The target is a DUF4258 domain-containing protein from Halomonadaceae.

Target sequence: MKRTAFCDRFQRPVQVTRHAAERMALRRISQEQLETLLEHGSIRHKDDVRLWIAMALAERQDNLVCAAVVLEDRLIVKTVMHHFPWEN

Starting binder: MEELEALERKYENNPYIDPPEVISDLLDMFELMEREGASARMLRRFYRFIRRIIERMPDNSEDFIDEAESILRSVRRLIAESGEEEEDF

Modelled complex:
């Protein structure tokens, strides 16, 4: 797979959607930062497979950085956000 | 499309919008429409729905509003791709 990363936390290869890739570029979120977020971020469940994962990344001023993901046969990253407030 | 109608009912009958939840719902719907090749008519209906959601979002949810506007932009691109495409060669 092109741009393939593997997330040990969920034992799944990571797939970034077209939309999410565009948001990463706009927010200057690197693949390495995304991988760190997915491995170590705090999780909030929307349902059994839909998660928000967020953390503060030390090198950024616009925290929290957050990913909306879906757990299927892959870990699908639907979008990324910055300046994410950790509230419902 | 049944999924879009269900989504519309969820938010039309509920006076409260939870920004993270609605963004996740919008993304799920967008991905479904993209995968299934939704018609321009359905995409325009979804576009109008997202606009209504943005109007209802709390003022202090600026980053969620920005995300919703980005989804709108993605839907608009899909409509343009559908509208230019008429038939295969």
């Amino acid at each position: 797979m092109k741009r393939t990363a593997f997330c040990d936390r969920f034992q799944r290869p990571v797939q970034v959607t077209r939309h999410a890739a565009e948001r990463m570029a706009l927010r200057r979120i690197s693949q390495e930062q995304l991988e760190t977020l997915l491995e170590h971020g705090s999780i909030r469940h929307k349902d059994d497979v839909r998660l928000w994962i967020a953390m503060a990344l030390a090198e950024r001023q616009d925290n929290l950085v957050c990913a909306a993901v879906v757990l299927e046969d892959r870990l699908i990253v639907k979008t990324v956000m910055h300046h994410f407030p950790w509230e419902n | 499309m049944e999924e879009l109608e269900a989504l519309e009912r969820k938010y039309e009958n509920n006076p409260y919008i939870d920004p993270p939840e609605v963004i996740s719902d919008l993304l799920d719907m967008f991905e479904l429409m993209e995968r299934e090749g939704a018609s321009a008519r359905m995409l325009r209906r979804f576009y109008r729905f997202i606009r209504r959601i943005i109007e209802r979002m709390p003022d202090n949810s600026e980053d969620f509003i920005d995300e919703a506007e980005s989804i709108l932009r993605s839907v608009r691109r899909l409509i343009a791709e559908s509208g230019e495409e008429e038939e295969d060669f």

Every structure here is computed, and every verdict on binding is a prediction drawn from the modelled interface, not a measurement.

Q: The first round makes D25->E, D63->L and S74->R in the binder. On the target, the original residues respectively form a salt bridge with K46, rest against H83 and hydrogen-bond to H19. Is my colleague right to expect weaker binding?

A: Yes, predicted binding is far weaker. No reliable pose emerges to show why. The starting binder remains the parent sequence, the design each round builds on until a variant improves on it.

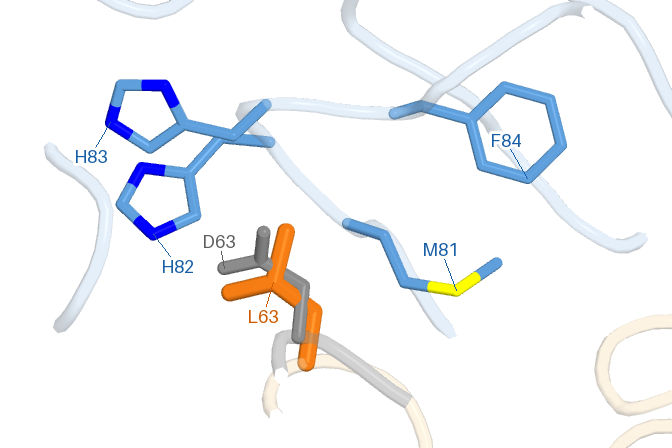
Binder change D63->L near target M81, H82, H83 and F84, with the old side chain gray, the new one orange and target residues blue. Here and below, any dashes link polar atoms that lie close in one sampled model; the text counts only contacts that most of the models share.

Q: How do E21->S, S24->M and S70->A look for binding? Binder E21 grazes target K46, S24 hydrogen-bonds to target K46 and K78, and S70 lies against target R23.

A: Promising: predicted binding improves greatly, and all three changes enter the parent sequence. Binder M24 nestles among target K46, R50, W52, A68 and K78, and binder E31 gains a salt bridge to that K78. Methionine plausibly fills a hydrophobic space that serine cannot, though its effect is not isolated.

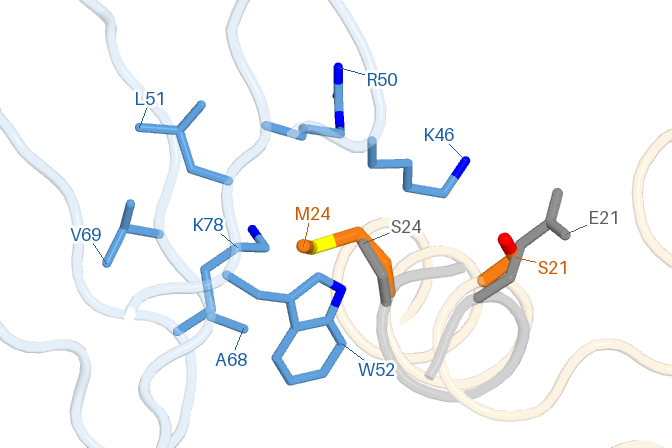
Binder changes S24->M and E21->S near target K46, R50, W52, A68 and K78.

Q: What happens to affinity with D18->E, D28->A and A70->S? Binder D18 brushes target R44, D28 forms salt bridges with target R50 and K78, and A70 touches target R23.

A: Predicted affinity falls sharply. Binder S70 adds a hydrogen bond to target R23, but E18 and A28 make no lasting contact. Removing an acid from between two positive side chains is the likely cost.

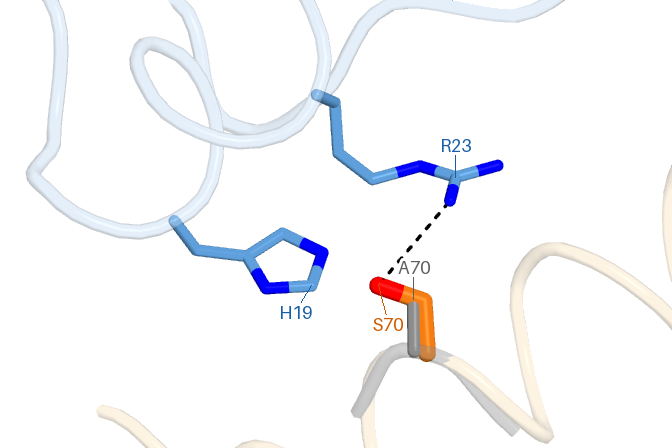
Binder change A70->S near target H19 and R23.

Q: What would you predict for complex formation with S21->E, D25->P and R73->H? Binder S21 grazes target K46, D25 pairs with that lysine, and R73 sits near the similarly charged target R23.

A: Complex formation is predicted to be strongly disfavoured. Binder P25 and H73 hold no steady contact, and links to target H19 and R18 disappear. Proline removes a salt bridge and may also distort helix 2.

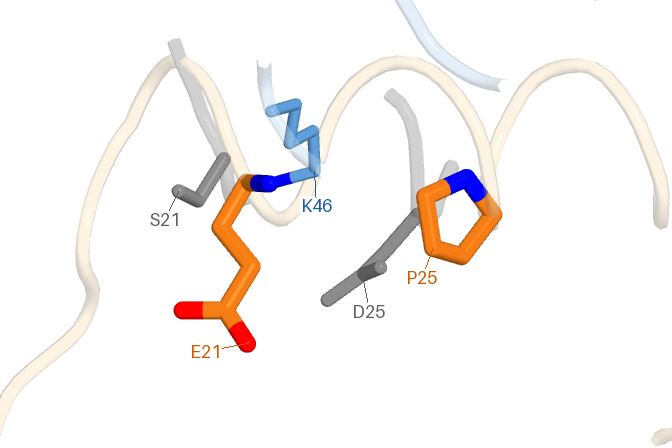
Binder changes S21->E and D25->P near target K46.

Q: This round makes D18->R, M24->F and I79->V. Binder D18 brushes target R44, M24 occupies the site around target W52, and I79 has no steady target partner. Is binding poorer, as my colleague thinks?

A: No, predicted binding is comparable, and the parent sequence stays. Binder F24 reaches target L51, V69 and V70 but loses K78. The site seems to accept another large hydrophobic residue, with no evident benefit.

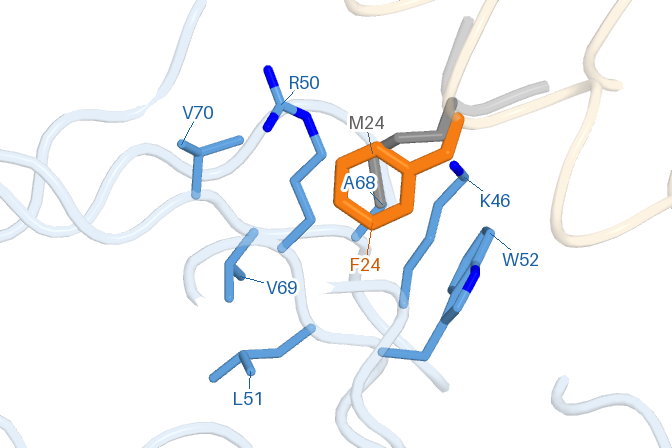
Binder change M24->F near target R50, L51, W52, V69 and V70.

Q: How does binding look with S21->Y, D66->Q and E67->Y? Binder S21 grazes target K46, D66 pairs with target R23 and R27, and E67 pairs with target R23 while hydrogen-bonding to target H19 and T79.

A: Poor: predicted binding deteriorates badly, with no dependable pose. Losing two acids that face arginines is a plausible cause.

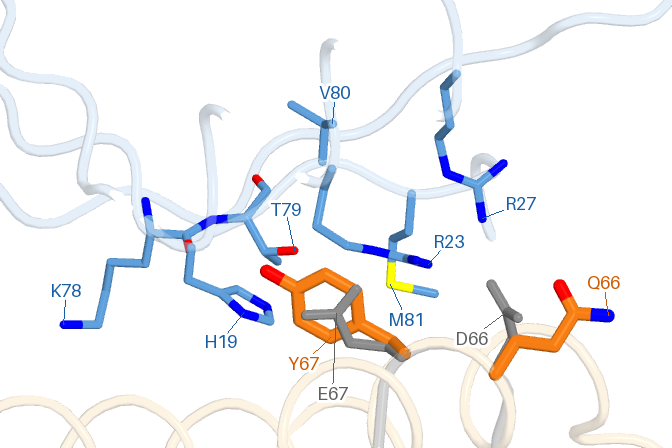
Binder changes E67->Y and D66->Q, laid onto the parent's pose, near target H19, R23, R27 and T79.

Q: How does affinity respond to L27->Y, R73->M and R77->L? Binder L27 rests on target K78 and T79, R73 is near target R23, and R77 lies against target R18 while pairing with target E22.

A: Predicted affinity drops steeply, and the binder's placement is uncertain. Tyrosine may crowd its site, and leucine cannot replace the salt bridge to target E22.

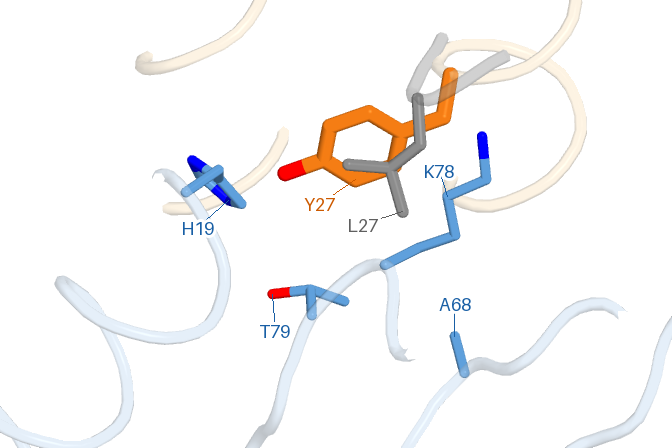
Binder change L27->Y near target H19, A68, K78 and T79.

Q: What do you expect for complex formation with D18->R, L32->Y and E87->S? Binder D18 brushes target R44, while binder L32 and E87 have no steady target partners.

A: Complex formation is predicted to be favoured, and all three changes join the parent sequence. None of the new residues steadily touches the target. Binder D63 and F64 gain packing against target H83 and P85 respectively, but the contacts do not explain how the changes help.

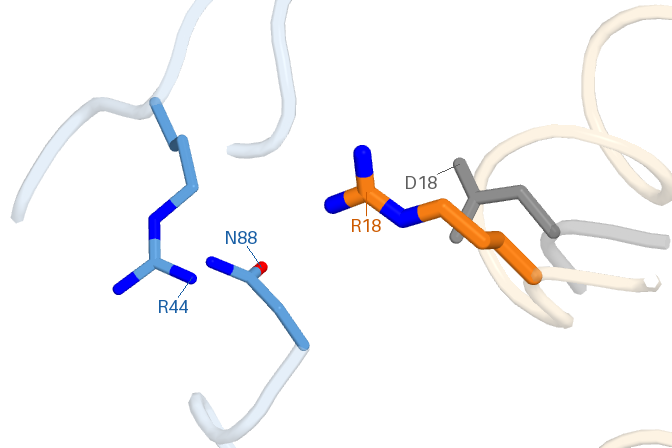
Binder change D18->R near target R44 and N88.

Q: This round makes F49->L, D63->E and F64->Y. Binder F49 has no steady target partner, D63 hydrogen-bonds to target H82 and touches H83, and F64 lies on target M81, F84 and P85. Is my colleague right that binding weakens?

A: Yes, binding is predicted to weaken. Binder E63 touches both histidines without the hydrogen bond, and Y64 keeps the same neighbours. The lost bond, or a hydroxyl on a hydrophobic patch, could be responsible.

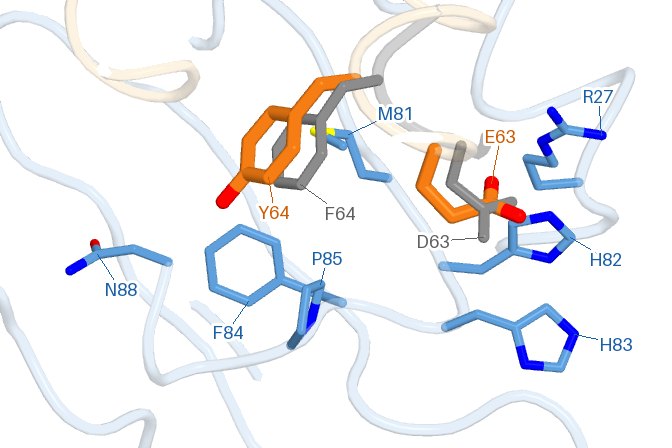
Binder changes F64->Y and D63->E near target M81, H82, H83, F84 and P85.

Q: How do D25->E, E31->D and E67->I look for binding? The three binder acids pair with target K46, K78 and R23 respectively, and E67 also hydrogen-bonds to target H19 and T79.

A: Poor: modelled binding is far worse. Binder E25 and D31 keep their salt bridges, whereas I67 merely leans on target R23 and M81. That points to the lost polar network at position 67.

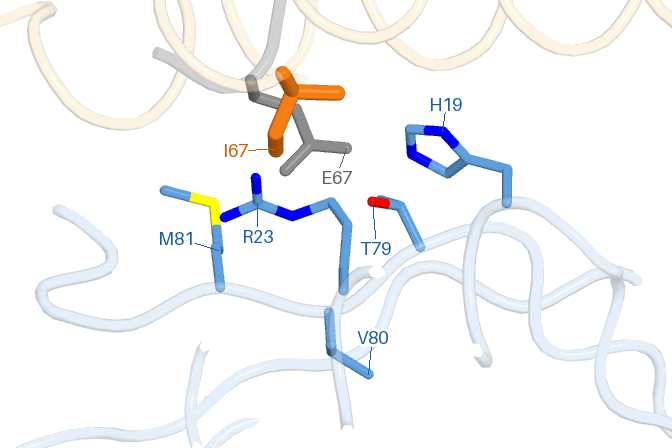
Binder change E67->I near target H19, R23, T79 and M81.

Q: What happens to affinity with P20->I, F64->Y and E67->H? Binder P20 touches target W52 and F84, F64 covers target M81, F84 and P85, and E67 links target H19, R23 and T79.

A: Computed affinity falls sharply. Binder I20 adds contact with target M81, and Y64 loses target P85. Binder H67 keeps both hydrogen bonds but not the salt bridge, suggesting that the negative charge itself matters.

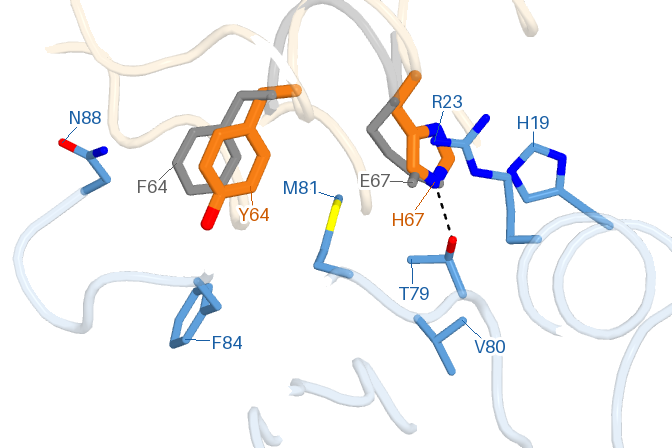
Binder changes E67->H and F64->Y near target H19, R23, T79, M81 and F84.

Q: Can you predict how R18->M, D28->E and E67->Y affect complex formation? Binder R18 has no steady target partner, D28 bridges target R50 and K78, and E67 links target H19, R23 and T79.

A: Complex formation is predicted to be strongly disfavoured. As in the earlier round with tyrosine at binder position 67, no trustworthy pose results. A bulky neutral ring probably suits that polar site poorly.

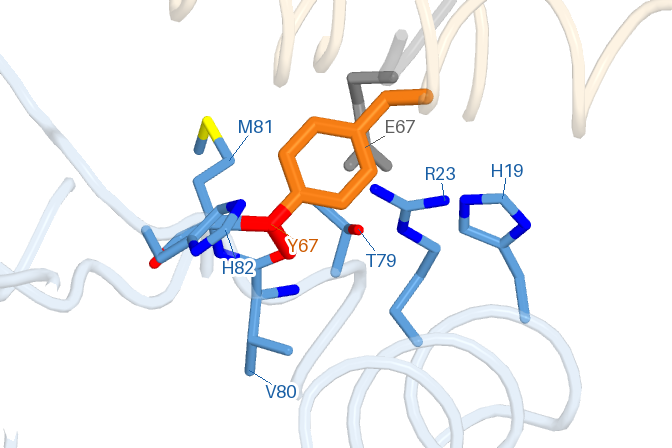
Binder change E67->Y near target H19, R23, T79 and M81.

Q: This round makes L27->M, D28->Q and F64->H. Binder L27 touches target H19, K78 and T79, D28 bridges target R50 and K78, and F64 covers target M81, F84 and P85. My colleague expects poorer binding; do you agree?

A: Yes, predicted binding is far poorer, with no convincing pose. Neutralising the acid and making the ring more polar may both contribute.

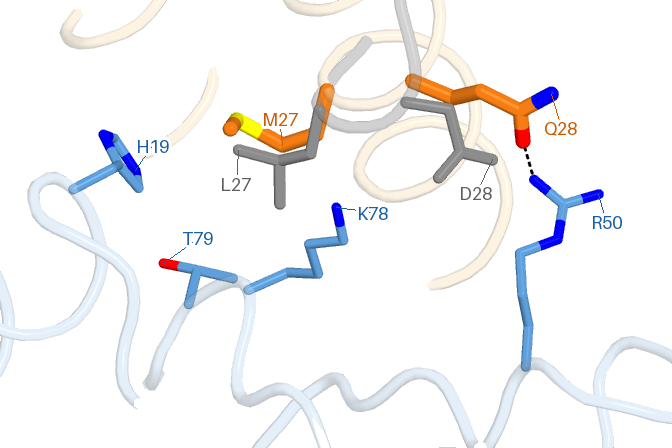
Binder changes L27->M and D28->Q near target H19, R50, K78 and T79.

Q: How does binding look with M24->S, D28->E and E31->R? Binder M24 sits among target K46, R50, W52 and A68, D28 bridges target R50 and K78, and E31 pairs with that same lysine.

A: Poor: predicted binding declines. Binder S24 hydrogen-bonds to target K78 but leaves R50, W52 and A68. Binder E28 keeps both salt bridges, and R31 pairs with target E72 instead. These contacts may only partly offset the lost methionine packing.

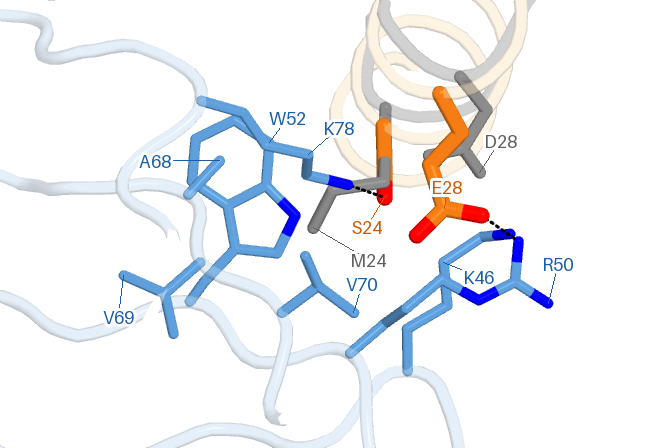
Binder changes M24->S and D28->E near target K46, R50, W52 and K78.

Q: What becomes of affinity with M24->E, L27->T and E67->Q? Binder M24 fills the site around target W52, L27 touches target H19, K78 and T79, and E67 links target H19, R23 and T79.

A: Predicted affinity plunges, and the binder cannot be placed with confidence. Two hydrophobic residues turn polar while an acid loses its charge, and any of these could hurt.

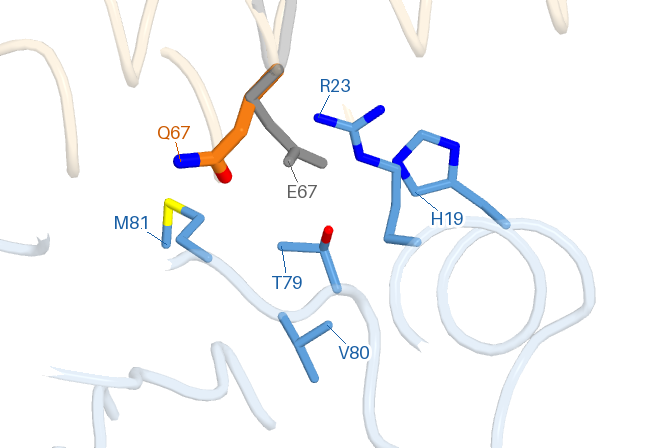
Binder change E67->Q, laid onto the parent's pose, near target H19, R23 and T79.

Q: What is your forecast for complex formation with M24->N, L27->M and E31->S? Binder M24 contacts target K46, R50, W52 and A68, L27 touches target H19, K78 and T79, and E31 pairs with target K78.

A: Complex formation is predicted to be heavily disfavoured. Binder M27 keeps leucine's partners, but N24 retains only target W52, and S31 scarcely reaches target K78. Thinner packing and the missing salt bridge are the likely causes.

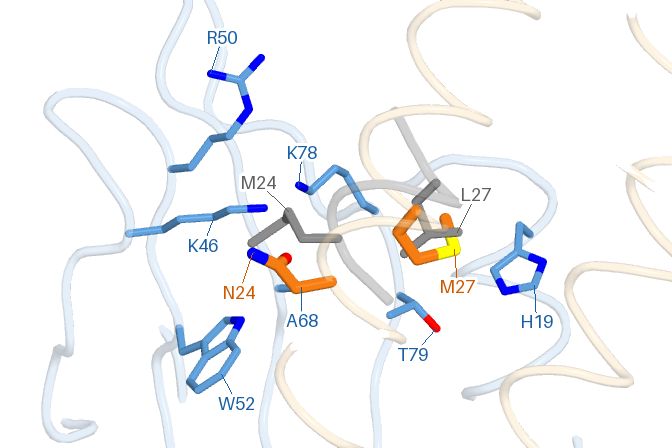
Binder changes M24->N and L27->M near target H19, W52, K78 and T79.

Q: This round makes S21->G, R73->I and R77->E. Binder S21 grazes target K46 and W52, R73 is near target R23, and R77 touches target R18 and pairs with target E22. Does binding suffer, as my colleague suspects?

A: Yes, predicted binding suffers greatly. Binder I73 removes a like-charge pairing, but E77 creates one with target E22, probably turning attraction into repulsion. Glycine may also loosen helix 2.

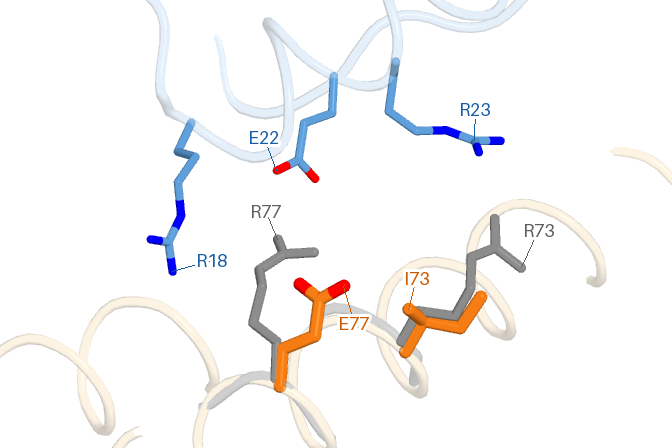
Binder changes R77->E and R73->I near target R18, E22 and R23.

Q: How do L27->F, D28->S and E67->Q look for binding? Binder L27 touches target H19, K78 and T79, D28 bridges target R50 and K78, and E67 links target H19, R23 and T79.

A: Poor: computed binding is far weaker. Binder F27 loses target K78, while S28 and Q67 hydrogen-bond to target R50 and T79 respectively. Neutral hydrogen bonds appear to be weak substitutes for the salt bridges.

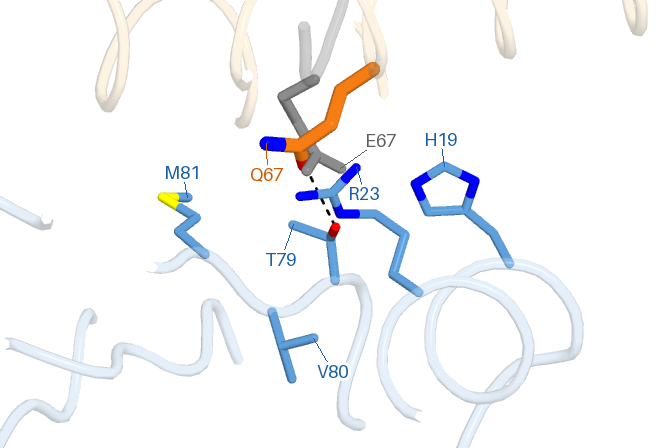
Binder change E67->Q near target H19, R23, T79 and M81.

Q: What happens to affinity with P20->M, D63->E and A70->G? Binder P20 touches target W52 and F84, D63 engages target H82 and H83, and A70 rests on target R23.

A: Predicted affinity rises, and all three changes are kept. Binder M20 retains proline's partners and reaches target W86 and E87, making a backbone hydrogen bond to the latter. Binder E63 and G70 only skim the target, while binder I71 now meets target H19. Methionine's longer reach is a likely contributor, though it is not tested alone.

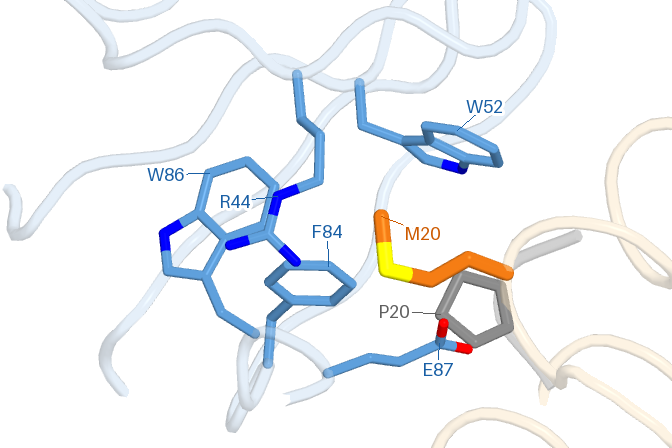
Binder change P20->M near target W52, F84, W86 and E87.

That variant is the best overall, with a confidently modelled interface and far better predicted binding than the start. It carries D18->R, P20->M, E21->S, S24->M, L32->Y, D63->E, S70->G and E87->S.

Final binder: MEELEALERKYENNPYIRPMSVIMDLLDMFEYMEREGASARMLRRFYRFIRRIIERMPDNSEEFIDEAEGILRSVRRLIAESGEEESDF

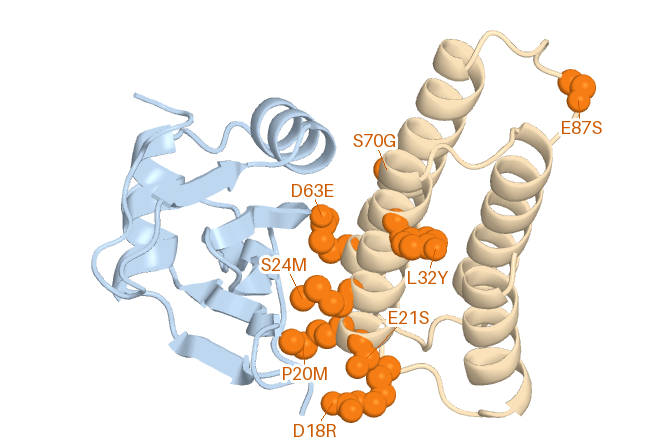
The whole final complex, with the target pale blue, the binder pale orange and side chains that differ from the start as orange spheres.

The predictions favour a binder whose helices 2 and 4 offer hydrophobic side chains flanked by acids. Methionine at binder position 20 reaches target W52, F84 and W86. Position 24 suits methionine, or apparently phenylalanine, beside target W52 and A68. Binder L27 fits against target K78 and T79, and binder F64 against target M81, F84 and P85.

The target's largely positive face is met by binder D25 at target K46, D28 at target R50 and K78, E31 at target K78, and D66 at target R23 and R27. Binder E67 both pairs with target R23 and hydrogen-bonds to target H19 and T79, while binder R77 supplies a positive partner for target E22.

Because the changes come in groups, single-position lessons remain inferences. Still, the predictions argue against replacing binder D28 or E67, putting polar residues at 24 or more polar rings at 64, placing proline at 25, or giving up the positive charge at 77.